Mutating a nanobody against a FeoA-like protein

The target is a ferrous iron transporter FeoA-like domain-containing protein from unclassified Lachnospiraceae.

Target sequence: MEEMGKKTVSLDRLKPGEKGWIKELLLEERTGRKLEDMGFQRGRPVECAYQSPWGDPAAYYVMGALVAIRRGEAGRIQVEIESGMENGVK

Starting nanobody binder, numbered sequentially like the target: QVQLQESGGGLVQAGGSLRLSCAASGSTLSSYLMGWYRQAPGKQRELVAVILDGNAQYADSVKGRFTISRDNAKNTVYLQMDSLRPEDTAVYYCNAVDVRVIGASYWGQGTQVTVSS

Here is the predicted structure of the unmutated complex.
Amino acid sequence: MEEMGKKTVSLDRLKPGEKGWIKELLLEERTGRKLEDMGFQRGRPVECAYQSPWGDPAAYYVMGALVAIRRGEAGRIQVEIESGMENGVK
Amino acid sequence: QVQLQESGGGLVQAGGSLRLSCAASGSTLSSYLMGWYRQAPGKQRELVAVILDGNAQYADSVKGRFTISRDNAKNTVYLQMDSLRPEDTAVYYCNAVDVRVIGASYWGQGTQVTVSS
């Protein structure tokens, strides 16, 4: 009936107001380290605060601060999201 | 360096209205993502509204009641709050994010909004 309770999506797929937990950064080492230093680490909560109509730029709330991220980087950050609905989020 | 100063908070009865202002100095805000956050006692700070290039996003709890706007000539961002409810009681913070620079974010000191029933 209900499938999995959690799903993994890339960060750029979060709509404004949606939340999740950082799972993995699939970025080159230099860029990944910069984002990790700002709080993009496994298990940390993240919320999308703003996303332009075409997905770039976007801003995310992590560790009490807003971080603007380009679509290329956001698309390479994996996030777990809560799904109370089996069909709600891909 | 950007400095932000909020104003317009105060005590208001439920159903009333307030307009918050956030004046910036040190840089023009035209390229910044501007936003309002709020923090009620004992709760985590939450997003209320943000605006960039005329595109605004709102928390579900305030949609239809609050309106964010920006006057670039005055280097000021506003939050018009209508149909206020006691649960809107919080310190409201202005925030500016330079979307061209990873990690460049600035906060104001906050202004108290208290909504009595």

All structures and outcomes here are computed predictions, not laboratory measurements.

Problem 1. Do L33S, L52M, N55D and G103N together improve predicted affinity over the starting design?

Solution. No, predicted affinity is far poorer. Originally, binder Leu33 (CDR1) and Leu52 (CDR2) lie against target Tyr50, while binder Asn55 meets target Pro53. The variant cannot be placed reliably, and this round cannot single out a cause. The starting design remains the running best.

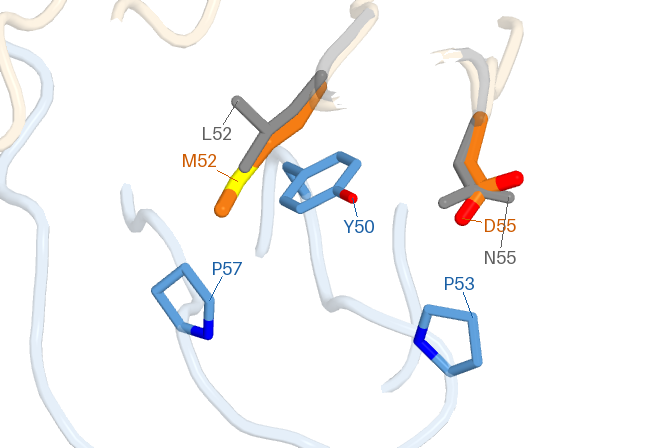
L52M and N55D overlaid on the earlier pose near target Tyr50, Pro53 and Pro57, with old side chains gray, new ones orange and target residues blue. The close-ups each come from a single predicted structure, whose polar contacts are dashed; the description keeps to bonds found in a majority of the models.

Problem 2. Relative to the running best, is the D98H variant predicted to bind more tightly or more loosely?

Solution. More tightly, in the model. This CDR3 position only grazes target Ala68 before and after, and binder contacts with target Ala49, Ala68 and Met38 disappear elsewhere. Removing a negative charge may help, but the contacts do not explain the gain. D98H joins the running best.

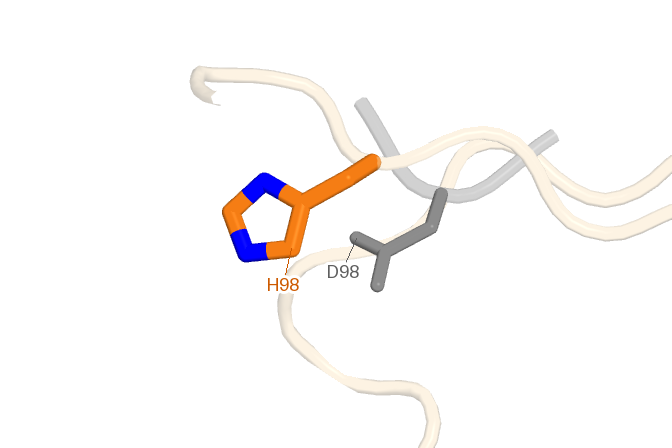
D98H, with no target residue close enough to draw.

Problem 3. Would L52P change predicted binding compared with the running best?

Solution. Yes, modelled binding is much weaker. Binder Pro52 still touches target Tyr50, but loses leucine's backbone hydrogen bond to it and the contact with target Pro57. Binder Leu33, Val50 and Asn55 also lose their packing against that tyrosine, suggesting that rigid proline distorts the surrounding site.

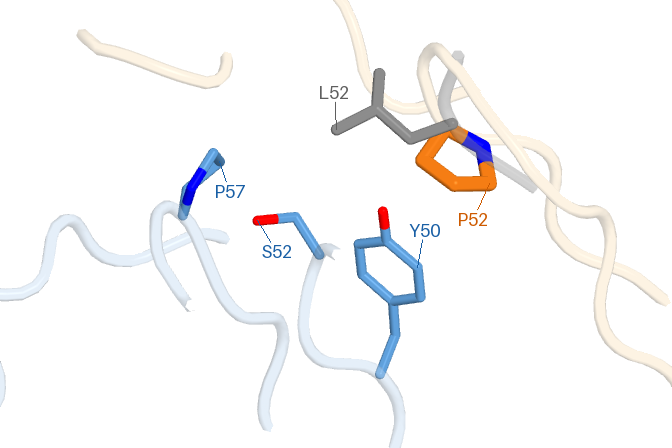
L52P beside target Tyr50, Ser52 and Pro57.

Problem 4. Can I order L33A, V97I, H98A and I102L together without expecting to lose binding?

Solution. No, predicted binding drops sharply. Binder Leu33, Val97 and Ile102 previously rest against target Tyr50, Ala68 and Leu35, respectively. Alanine may be too short to replace Leu33, but no dependable pose emerges and no mutation is isolated.

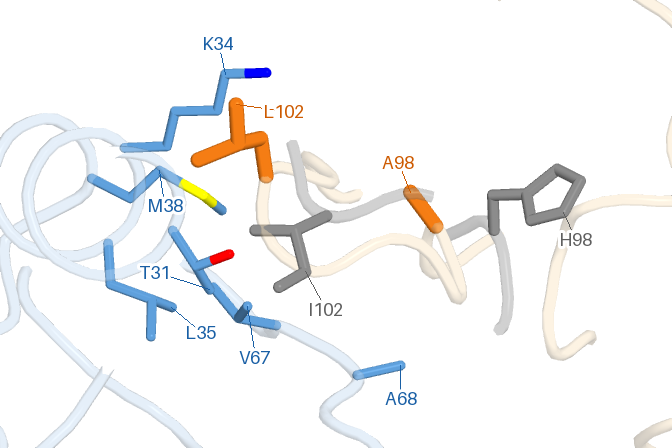
I102L and H98A near target Leu35, Met38 and Ala68.

Problem 5. Does L33E give better predicted affinity than the running best?

Solution. No, predicted affinity is far poorer. The binder's leucine offers a nonpolar surface to target Tyr50. Glutamate probably brings a charge that is costly to bury there, and the model finds no convincing placement.

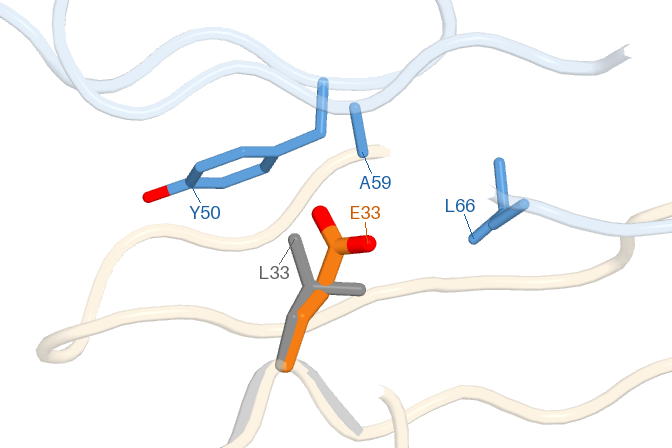
L33E overlaid on the earlier pose near target Tyr50, Ala59 and Leu66.

Problem 6. Is the L33S variant a tighter or looser predicted binder than the running best?

Solution. Much looser, by prediction, and its pose is uncertain. Serine is uncharged, so charge cannot be the whole story at binder position 33: target Tyr50 seems to need nonpolar bulk beside it. This mutation could suffice to explain the first round's loss.

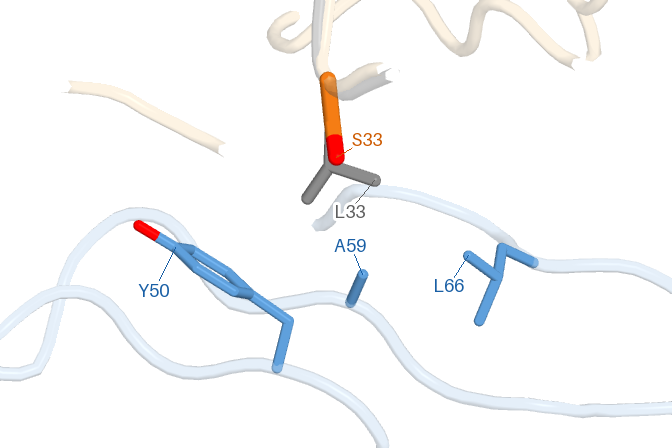
L33S overlaid on the earlier pose near target Tyr50, Ala59 and Leu66.

Problem 7. Would G103N leave predicted binding any different?

Solution. Yes, modelled binding is weaker. Binder Asn103 in CDR3 presses against target Met38, which glycine only brushes, but binder Val97 loses target Ala68. A polar amide may suit methionine poorly, or the loop may need glycine's flexibility.

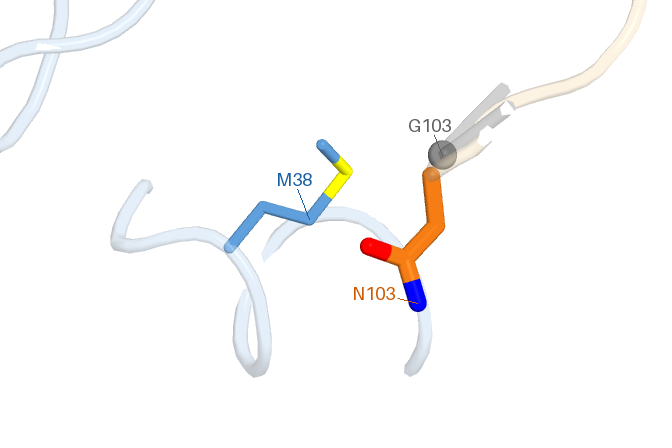
G103N beside target Met38.

Problem 8. Can I order I102Q and expect binding to hold?

Solution. No, predicted binding falls steeply. Binder Ile102 sits against Leu35 in a target helix. With glutamine the complex has no reliable pose, probably because a polar side chain cannot replace that hydrophobic contact.

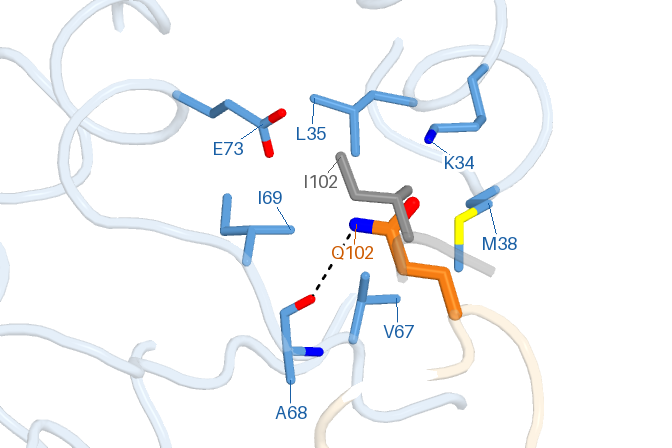
I102Q near target Lys34, Leu35 and Met38.

Problem 9. Do L33P, N55W, V97D and I102F together give better predicted affinity?

Solution. No, predicted affinity is far poorer, with no trustworthy pose. The original binder residues touch target Tyr50, Pro53, Ala68 and Leu35. Proline's rigidity, aspartate's charge or the two large rings could each disrupt this mostly nonpolar surface.

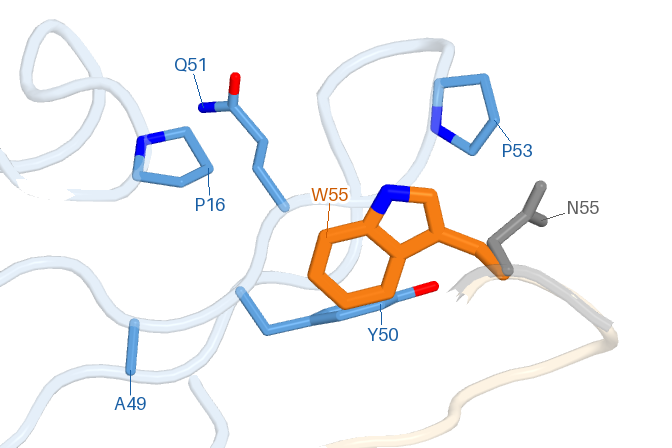
N55W overlaid on the earlier pose near target Tyr50, Gln51 and Pro53.

Problem 10. Is the variant with L52A, N55R, V99Y and R100L predicted to be tighter or looser?

Solution. Looser, in the model. Binder Ala52 keeps the backbone hydrogen bond to target Tyr50 but loses target Pro57, and binder Arg55 keeps target Pro53 but loses Tyr50. In CDR3, Tyr99 retains valine's contact with target Pro57, and Leu100 gains packing against target Arg70. The CDR2 losses may outweigh that gain, though nothing is isolated.

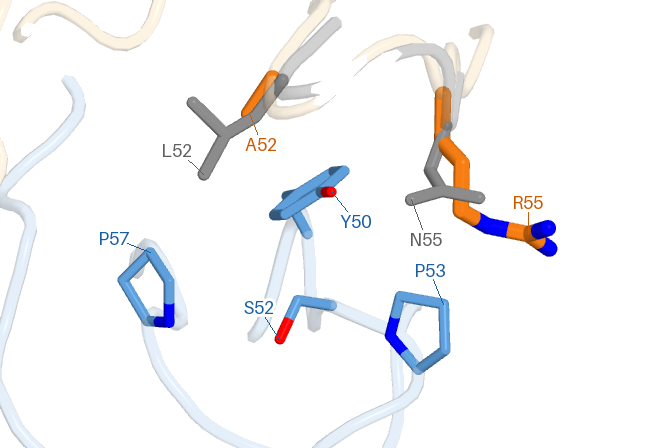
L52A and N55R near target Tyr50, Pro53 and Pro57.

Problem 11. Would V97D alone change predicted binding?

Solution. Yes, modelled binding is much weaker, and the placement becomes unreliable. Binder Val97 lies against Ala68 on a nonpolar target strand, where aspartate's charge would probably lack a partner.

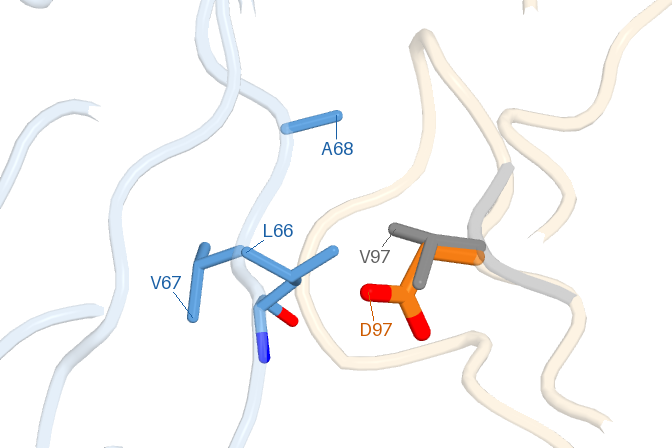
V97D overlaid on the earlier pose near target Leu66, Val67 and Ala68.

Problem 12. Can I order N55M, V97W, V99I and G103F together without a predicted loss?

Solution. No, predicted binding drops greatly. Binder Val97 and Gly103 are small residues near target Ala68 and Met38, so large rings may crowd them. Methionine also removes binder Asn55's amide beside target Tyr50. Without a credible pose, the cause stays open.

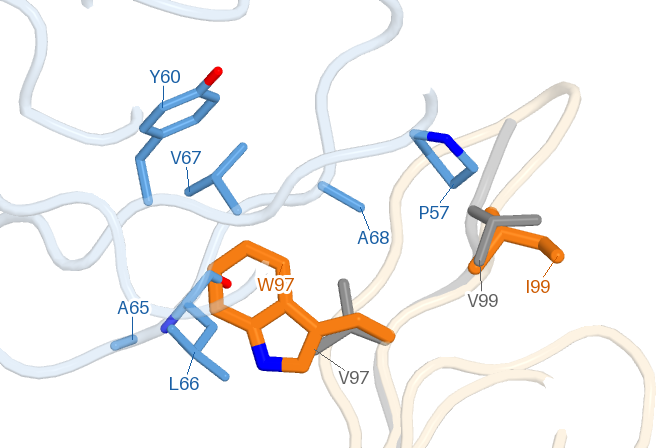
V97W and V99I overlaid on the earlier pose near target Pro57, Leu66 and Ala68.

Problem 13. Does L33Y give better predicted affinity than the running best?

Solution. No, predicted affinity is poorer. Binder Tyr33 keeps target Tyr50, adds Pro57, Ala58, Ala59 and Ala68, and hydrogen-bonds to the Ala58 backbone. However, binder Tyr37, Val50 and Asn55 lose target Leu66, Tyr50 and Pro53, respectively. The larger ring seems to gain its contacts at its neighbors' expense.

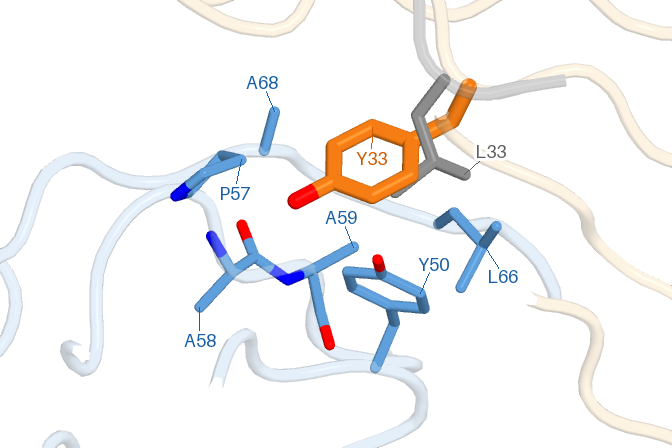
L33Y among target Tyr50, Pro57, Ala58 and Ala59.

Problem 14. Relative to the running best, is L52G a tighter or looser predicted binder?

Solution. Tighter, by prediction. Binder Gly52 gives up leucine's packing and backbone hydrogen bond, and binder Tyr37 loses target Leu66. But binder Asn55 gains hydrogen bonds to target Tyr50 and the target Gln51 backbone. Glycine plausibly lets CDR2 settle in a way proline cannot. L52G is carried forward with D98H.

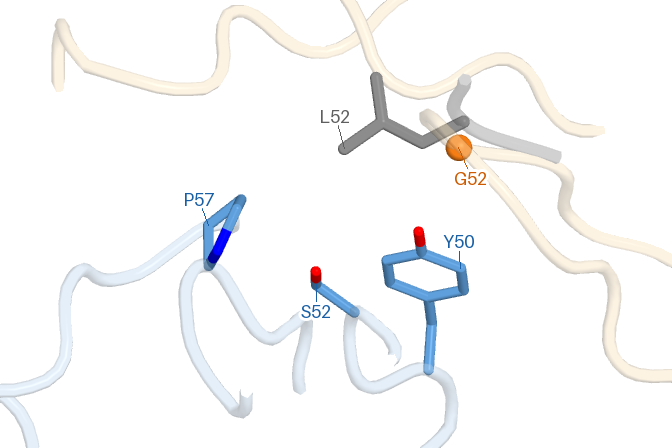
L52G beside target Tyr50, Ser52 and Pro57.

Problem 15. Would I51F, D53E, G54R and V97I together change predicted binding?

Solution. Yes, modelled binding is weaker. Binder Phe51 has no stable target contact, and binder Glu53 lacks aspartate's backbone hydrogen bond to target Tyr50. Meanwhile binder Arg54 reaches target Trp54, and binder Ile97 and Tyr37 gain target Leu66. The lost hydrogen bond may matter more, but the mutations are not separated.

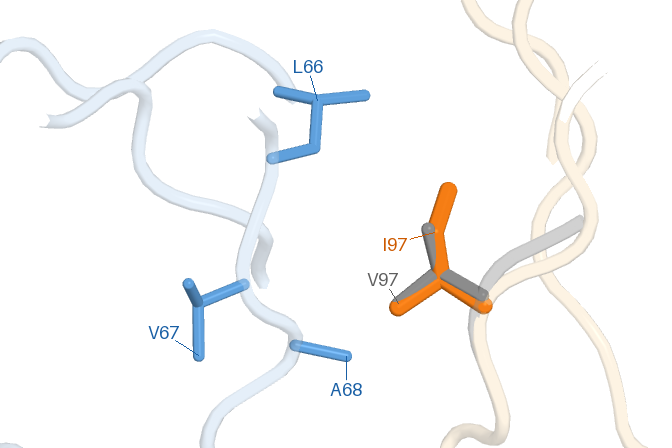
V97I near target Leu66, Val67 and Ala68.

Problem 16. Can I order G54V, V99I, I102L and A104L together without expecting to lose binding?

Solution. Yes, predicted binding improves. Binder Val54 nestles against target Pro53 and Trp54, where glycine makes little contact. Binder Leu102 spans target Lys34, Leu35 and Met38, where isoleucine engages only Leu35. Binder Ile99 keeps target Pro57, and position 104 stays without lasting contact. Broader nonpolar packing may explain the gain, though no single mutation can be credited. All four are kept.

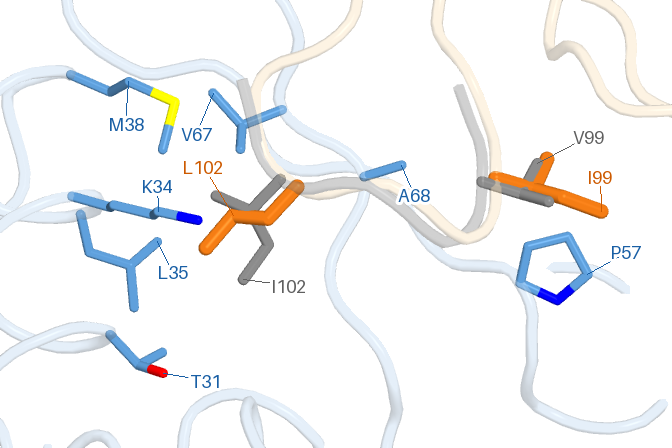
I102L and V99I near target Lys34, Leu35, Met38 and Pro57.

The best design carries L52G, G54V, D98H, V99I, I102L and A104L. It is predicted to bind far better than the start, through a confidently modelled interface.

Final sequence: QVQLQESGGGLVQAGGSLRLSCAASGSTLSSYLMGWYRQAPGKQRELVAVIGDVNAQYADSVKGRFTISRDNAKNTVYLQMDSLRPEDTAVYYCNAVHIRVLGLSYWGQGTQVTVSS

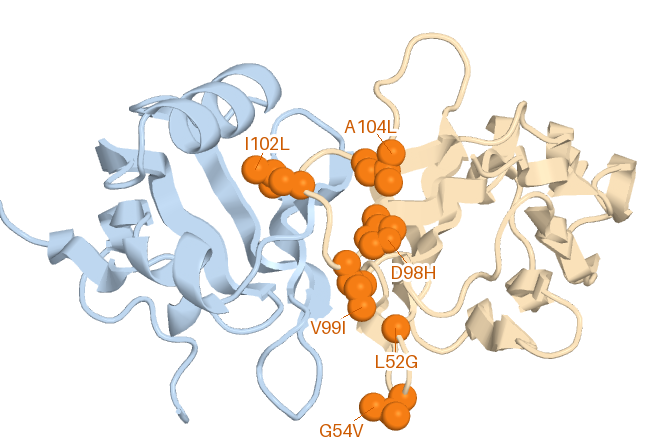
The final complex, with the target pale blue, the binder pale orange and changed side chains as orange spheres.

The predictions favor surrounding target Tyr50 with binder Leu33, Val50 and Gln57, plus a hydrogen-bonding Asn55 and a flexible Gly52. They favor aliphatic side chains at binder positions 54, 97, 99 and 102, facing target Pro53 and Trp54, Ala68, Pro57 and the Leu35 helix, respectively. Histidine beats aspartate at binder position 98, for unclear reasons. Framework residues Tyr37, Arg45 and Leu47, never mutated, hold the target's Tyr61 to Leu66 stretch.

The predictions disfavor serine, glutamate or tyrosine at binder position 33, proline at 52, aspartate at 97, glutamine at 102 and asparagine at 103. Extra contacts at one position seem to help only when the rest of the interface stays in place.